# Side-chain swaps in a minibinder against Flavobacterium Skp

The surface covered by the binder was a long, mostly helical face of Skp, a periplasmic chaperone for outer membrane proteins from Flavobacterium. Its hydrophobic patches lay among charged side chains.

Target sequence: MKKLLALAALSVAMISCQETATAKKDEFKTGYIDTSVLLDKYDKFKDENEKFKVKSEEMGRPLQAKGKQLEAEMANFQRAAQANGPAWAQQKYAELKQREQALLAERNEVLGKIDQEGGKLKDTLVSQIRKYITDYGKKEKFDYILTTSDDAPTVIFAKDSYNLTDKLVKLLNEEYKATKEKK

Starting minibinder, 94 residues: MTTEELFKKLRKAKTEEEVEEVKEEYVEDLIEEYGMSEELAEEAADKIVGEIMRLLNKADRDPDGADSIKPFKPPLLILLDTLVFIFKIRALKE

Here is the predicted structure of the unmutated complex.
């Protein structure tokens, strides 16, 4: 009786160990990242946005100067027309109108270039973040890493332990800081 | 009202009704400060407010996303000021 029970217990123990080991290998590992929070806290994103703002303002500064000069010339037009006569006034008015139209066209061109450059910068940074998360998921042996955002709320609820956002923000910012110090 | 003040007010606006209230305030300011006709001031406000709302993007019209400005379309006050100059020039022709 006792020897048969010991054999049965040992067999059950061996099957249980095998099933436990198989269950751990089949354990599903997942997490999620809140993209809205990540982008808000990622220092490289903040720094690149500030550089782009400054560059964009520099591209617009000549337009502001032209607009200010053109406004001043138009505001004084009536006095200048009285001093220089009707032939001068007709020619000058046509010149000022042509310059206004050219300024609007140049403004729209600059705005289009800024939009294009901003899109390229965003695509580059998103691509870099996606690669980092992919490499992190492989290294840490995740089955899935999900994204959620204010614009695409795919994760309605998850336990706090599934939220990778702050950890990845910290890792990304440490990598960025190390890159800046190598300069 | 400066372009910067207008931008800040529109950033804080969380509903279409609040946006319309800010726009109406700006129309009155354009008429009073620059002598624009009502028709020209409404056209100017439509274009200027429209550009600001596009720069804040459609996610900023969502109350939950209002403070989350898309990071690569910065507010370009210089380009907005240039548009204001164009409408001021048009007002002088009236």

The binder's fourth helix supplied most of the interface. Its early turns lay against target Phe45, Phe52 and Leu121, its middle crossed target Arg107, and its end reached target Met74 and Tyr93. All structures and binding effects described here were computed and would need to be confirmed by experiment.

Each variant was made from, and compared with, the best design so far, called the template. Swaps always refer to binder residues.

## 1. Ile86→Thr

Ile86→Thr ranked far worse than the starting design. Isoleucine had rested against target Glu100 and Leu104, whereas the variant could not be placed reliably. The smaller, more polar threonine probably covered that patch poorly.

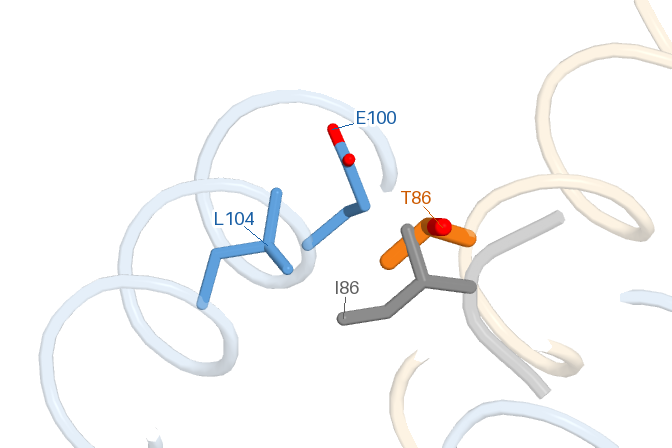
Ile86→Thr beside target Glu100 and Leu104, with the old side chain gray, the new one orange and target residues blue. The close-ups each come from a single predicted structure, whose polar contacts are dashed; a bond that most other predictions lack is treated as absent in the text.

## 2. Ala59→Arg + Leu76→Phe

Ala59→Arg + Leu76→Phe was predicted to impair binding. Ala59, in the binder's third helix, had made no steady contact, while Leu76 had met target Ile114. No dependable pose emerged. Crowding by the phenyl ring was plausible, but neither swap was tested alone.

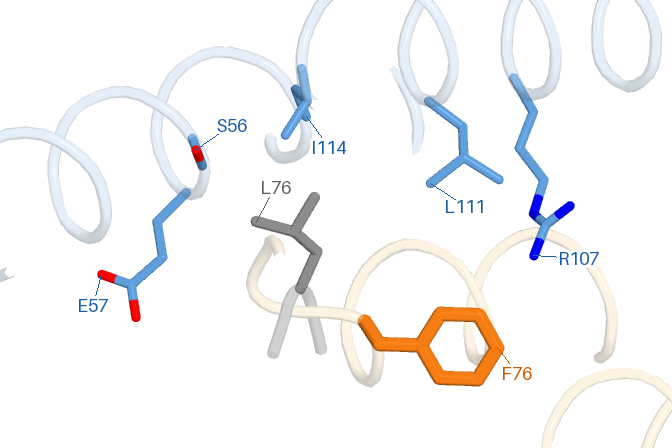
Leu76→Phe with target Ser56, Glu57, Arg107, Leu111 and Ile114.

## 3. Leu80→Arg

Leu80→Arg was predicted to destabilize the complex severely. Leucine had only grazed target Arg107, so lost contact hardly explained the result. Repulsion between the two arginines may have contributed, although the variant's placement was too uncertain to show it.

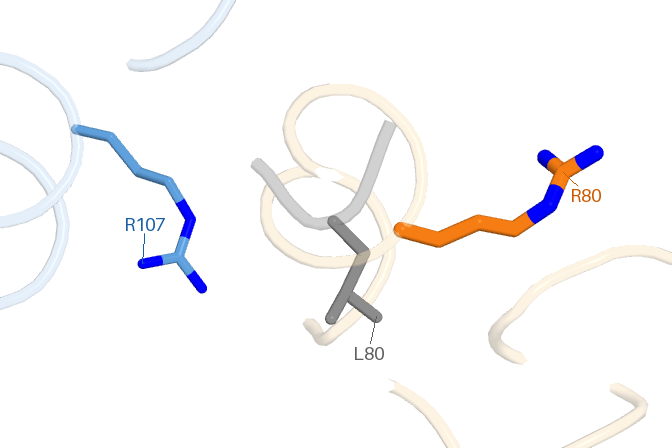
Leu80→Arg near target Arg107.

## 4. Pro71→Met

Pro71→Met outperformed the starting design in silico by a wide margin and became the template. Proline had contacted target Asn49; methionine reached target Phe45, Gly118, Leu121 and Lys122. Its long, flexible, nonpolar side chain presumably filled a pocket beyond proline's reach.

Elsewhere, binder Asp64 gained a contact with target Val126 and a salt bridge to target Arg130, and binder Ser68 formed a hydrogen bond to target Lys122.

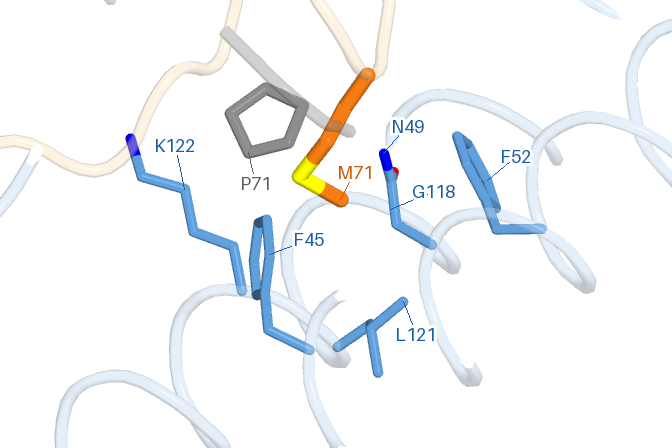
Pro71→Met among target Phe45, Asn49, Phe52, Gly118, Leu121 and Lys122.

## 5. Lys93→Gly

Lys93→Gly was predicted to be neutral and was not kept. Lysine had lain against target Met74 and Tyr93 and formed a salt bridge with target Glu100. Glycine only brushed the first two, and binder Ser68 lost its hydrogen bond. These interactions apparently contributed little.

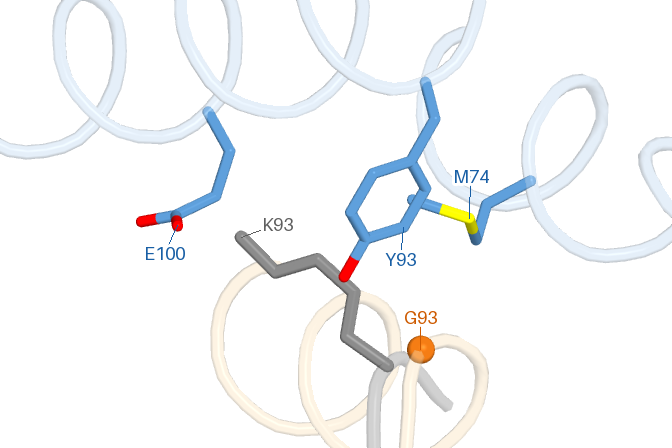
Lys93→Gly with target Met74, Tyr93 and Glu100.

## 6. Met71→Asn + Leu83→Ile

Met71→Asn + Leu83→Ile ranked far worse than the template. Methionine had occupied the pocket by target Phe45, and leucine had leaned on target Arg107, but the variant had no trustworthy pose. A short polar amide in that pocket was a likely liability, though the branched isoleucine could also have mattered.

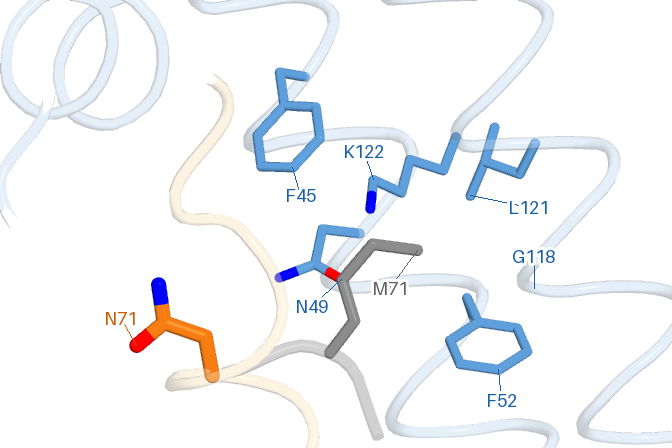
Met71→Asn, with the variant overlaid on the template's pose, near target Phe45, Phe52, Leu121 and Lys122.

## 7. Asp64→Lys + Phe72→Tyr

Asp64→Lys + Phe72→Tyr ranked about level with the template, which stayed in place. In a binder loop, position 64 traded target Thr35, Val126 and Arg130 for Ser36 and Asp40. Tyrosine retained phenylalanine's contacts with target Phe52 and Ile114, but not Asp115 or Gly118.

Salt bridges from binder Asp62 and Lys70 disappeared, while binder Pro74 and Pro75 picked up target Glu57. Keeping an aromatic ring at 72 may have helped the interface tolerate this rearrangement.

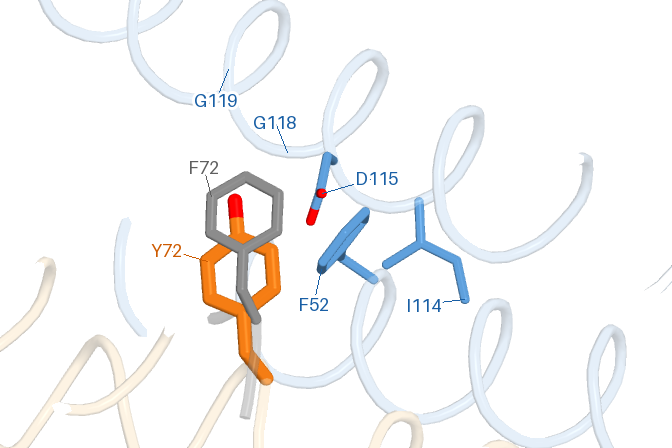
Phe72→Tyr beside target Phe52, Ile114, Asp115 and Gly118.

## 8. Phe85→Ile

Predicted binding was essentially unchanged by Phe85→Ile, and the swap was set aside. Isoleucine still covered target Gly67 and Lys68 but lost Glu71, and a few contacts shifted elsewhere. This patch did not seem to require an aromatic ring.

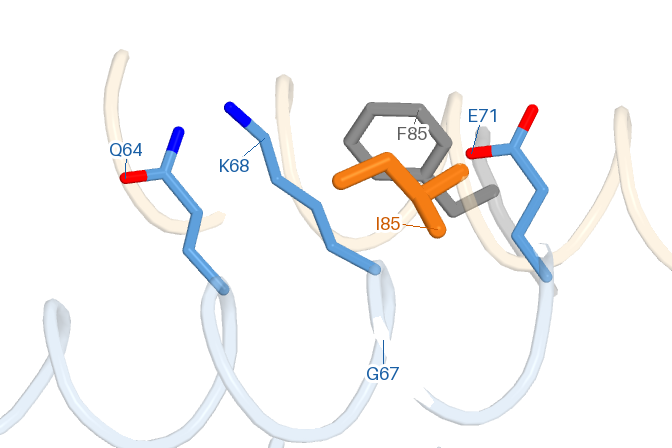
Phe85→Ile with target Gln64, Gly67, Lys68 and Glu71.

## 9. Pro74→Asp + Ile89→Trp

Pro74→Asp + Ile89→Trp came out neutral in silico and was not carried forward. Aspartate added a salt bridge to proline's contact with target Lys53, but sat near the like-charged target Glu57. Tryptophan kept target Leu70 and Met74, lost Glu71 and reached Leu96, Lys97 and Glu100, while binder Lys93 lost its salt bridge. Gains and losses may have cancelled.

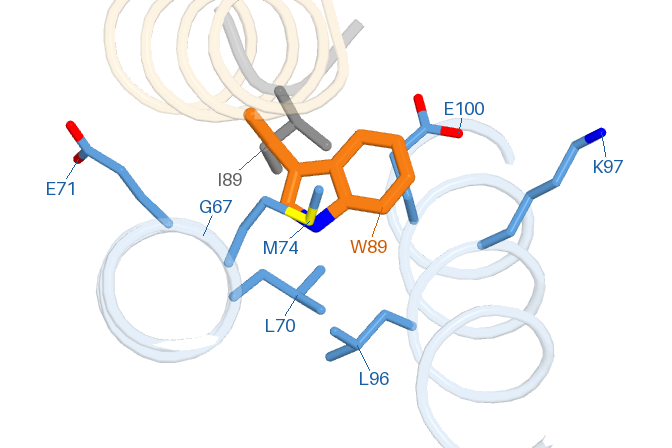
Ile89→Trp among target Leu70, Glu71, Met74, Leu96, Lys97 and Glu100.

## 10. Pro75→Glu

Pro75→Glu was predicted to be strongly deleterious. Proline had nestled against target Ser56 and Ile114, and no reliable arrangement was found with glutamate. A longer, charged side chain probably fitted badly between the hydrophobic Ile114 and the acidic Glu57 of the target.

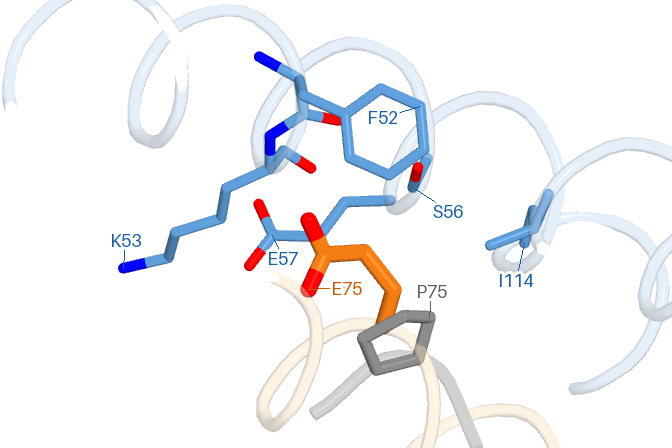
Pro75→Glu near target Phe52, Lys53, Ser56, Glu57 and Ile114.

## 11. Arg11→Lys + Phe72→Lys

Arg11→Lys + Phe72→Lys greatly underperformed the template in silico. Arg11, in the binder's first helix, had lacked a steady contact, whereas Phe72 had covered target Phe52, Ile114, Asp115 and Gly118. The variant's binding mode was unresolved. Replacing the ring with a charge seemed the likelier cause, although the swaps were not separated.

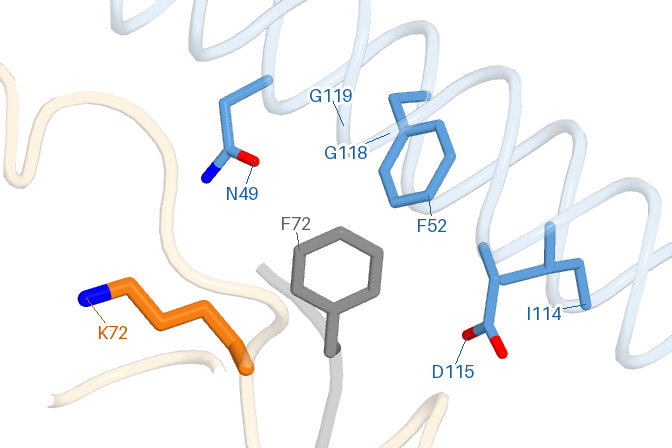
Phe72→Lys, with the variant overlaid on the template's pose, near target Phe52, Ile114, Asp115 and Gly118.

## 12. Asp64→Asn + Met71→Ile

With Asp64→Asn + Met71→Ile, the ranking hardly moved, and the template was retained. Asparagine gave up the salt bridge to target Arg130 and made only glancing contacts. Isoleucine kept target Phe45, Gly118 and Lys122 and exchanged Leu121 for Phe52, which binder Phe72 no longer touched. The pocket appeared to accept another nonpolar side chain.

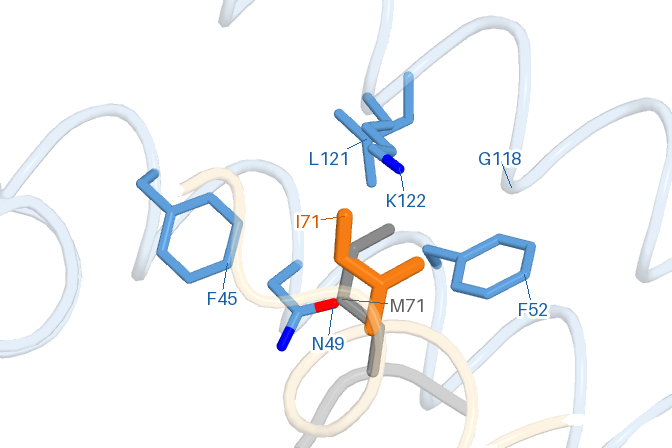
Met71→Ile among target Phe45, Phe52, Gly118, Leu121 and Lys122.

## 13. Asp67→Phe

Asp67→Phe was predicted to stabilize the complex and joined Met71 in the template. Aspartate had scarcely reached target Leu39. Phenylalanine settled against target Thr35, Leu39, Phe45, Lys122, Leu125, Val126 and Ile129, probably burying a largely hydrophobic hollow ill suited to a carboxylate. Nearby, binder Ala66 gained target Thr35, and binder Lys70 gained target Ser36 and Leu39.

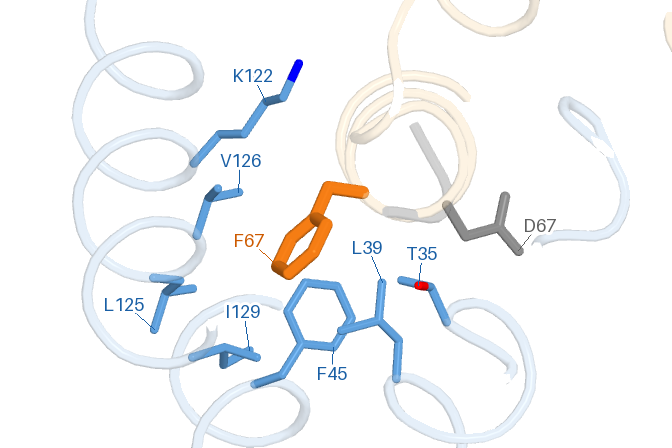
Asp67→Phe with target Thr35, Leu39, Phe45, Lys122, Leu125, Val126 and Ile129.

## 14. Asp60→Arg + Phe85→Leu

Asp60→Arg + Phe85→Leu was predicted to improve binding, and both swaps entered the template. Aspartate, in the third helix, had skimmed the target loop at Asp151 and Ala152; arginine lay against Asp151. Leucine kept phenylalanine's contacts with target Gly67, Lys68 and Glu71. Binder Ile78 gained a backbone hydrogen bond with target Gln64, while binder Thr82 lost target Leu63.

Reversing the charge beside an acidic loop may have helped, but neither swap could be credited alone.

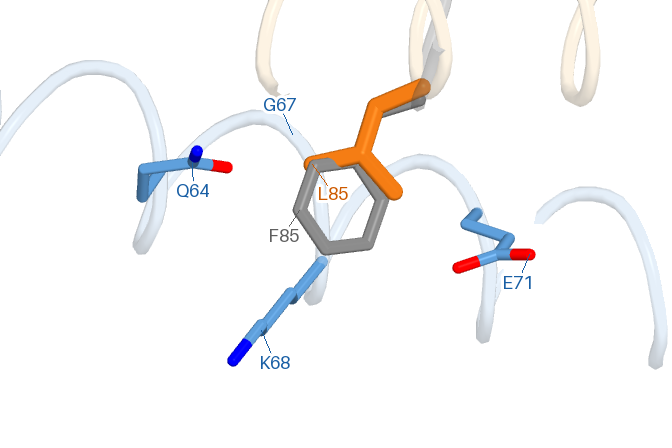
Phe85→Leu beside target Gln64, Gly67, Lys68 and Glu71.

## 15. Leu83→Lys + Ile86→Lys

Leu83→Lys + Ile86→Lys ranked worse. Leucine had pressed against target Arg107, and isoleucine against target Glu100, Leu103 and Leu104. The lysines kept only faint contact with Arg107 and Glu100, respectively, and binder Glu51 lost its salt bridge to target Arg107. Lost nonpolar packing and extra positive charge near that arginine were both plausible costs.

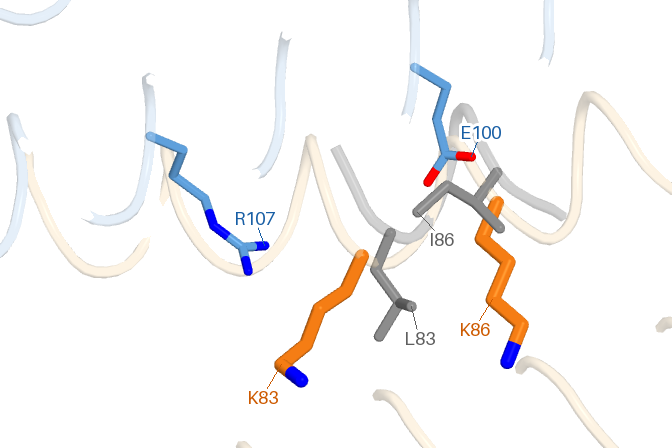
Leu83→Lys + Ile86→Lys, with the old binder overlaid on the new pose, near target Glu100 and Arg107.

## 16. Arg60→Lys

Arg60→Lys performed on a par with the template in silico, so arginine stayed. Lysine only grazed target Asp151 and Ala152, and binder Ile78 lost its hydrogen bond with target Gln64. Neither that bond nor arginine's closer contact with Asp151 seemed essential.

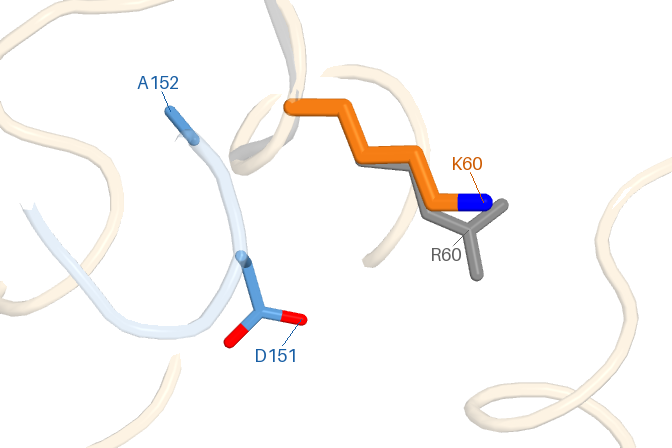
Arg60→Lys beside target Asp151 and Ala152.

## The resulting design and what Skp favored

The best design carried Asp60→Arg + Asp67→Phe + Pro71→Met + Phe85→Leu. It ranked far better than the start, with a confidently predicted interface.

Final sequence: MTTEELFKKLRKAKTEEEVEEVKEEYVEDLIEEYGMSEELAEEAADKIVGEIMRLLNKARRDPDGAFSIKMFKPPLLILLDTLVLIFKIRALKE

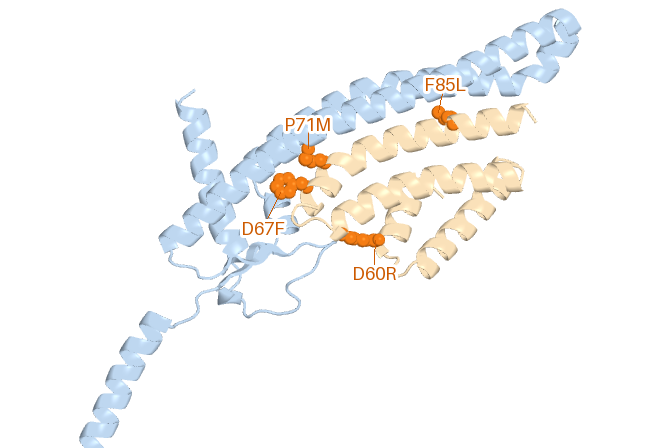
The final complex, with the target pale blue, the binder pale orange and side chains differing from the start as orange spheres.

The predictions favored nonpolar side chains early in the binder's fourth helix: phenylalanine at 67 against target Leu39, Leu125 and Val126, methionine or possibly isoleucine at 71 beside target Phe45, and an aromatic ring at 72 against target Phe52 and Ile114. Further along the binder, they supported keeping Pro75, Leu80 and Ile86 and, less certainly, Leu76 and Leu83. Position 85 accepted leucine, isoleucine or phenylalanine, and position 60, facing target Asp151, accepted arginine or lysine. Salt bridges from binder positions 64 and 93 appeared dispensable.

The computed results argued against glutamate at 75, arginine at 80 and threonine at 86. Paired swaps also cast doubt on asparagine at 71 and lysine at 72, 83 or 86. Overall, the models preferred a continuous hydrophobic face on this helix, with charges kept to its edges.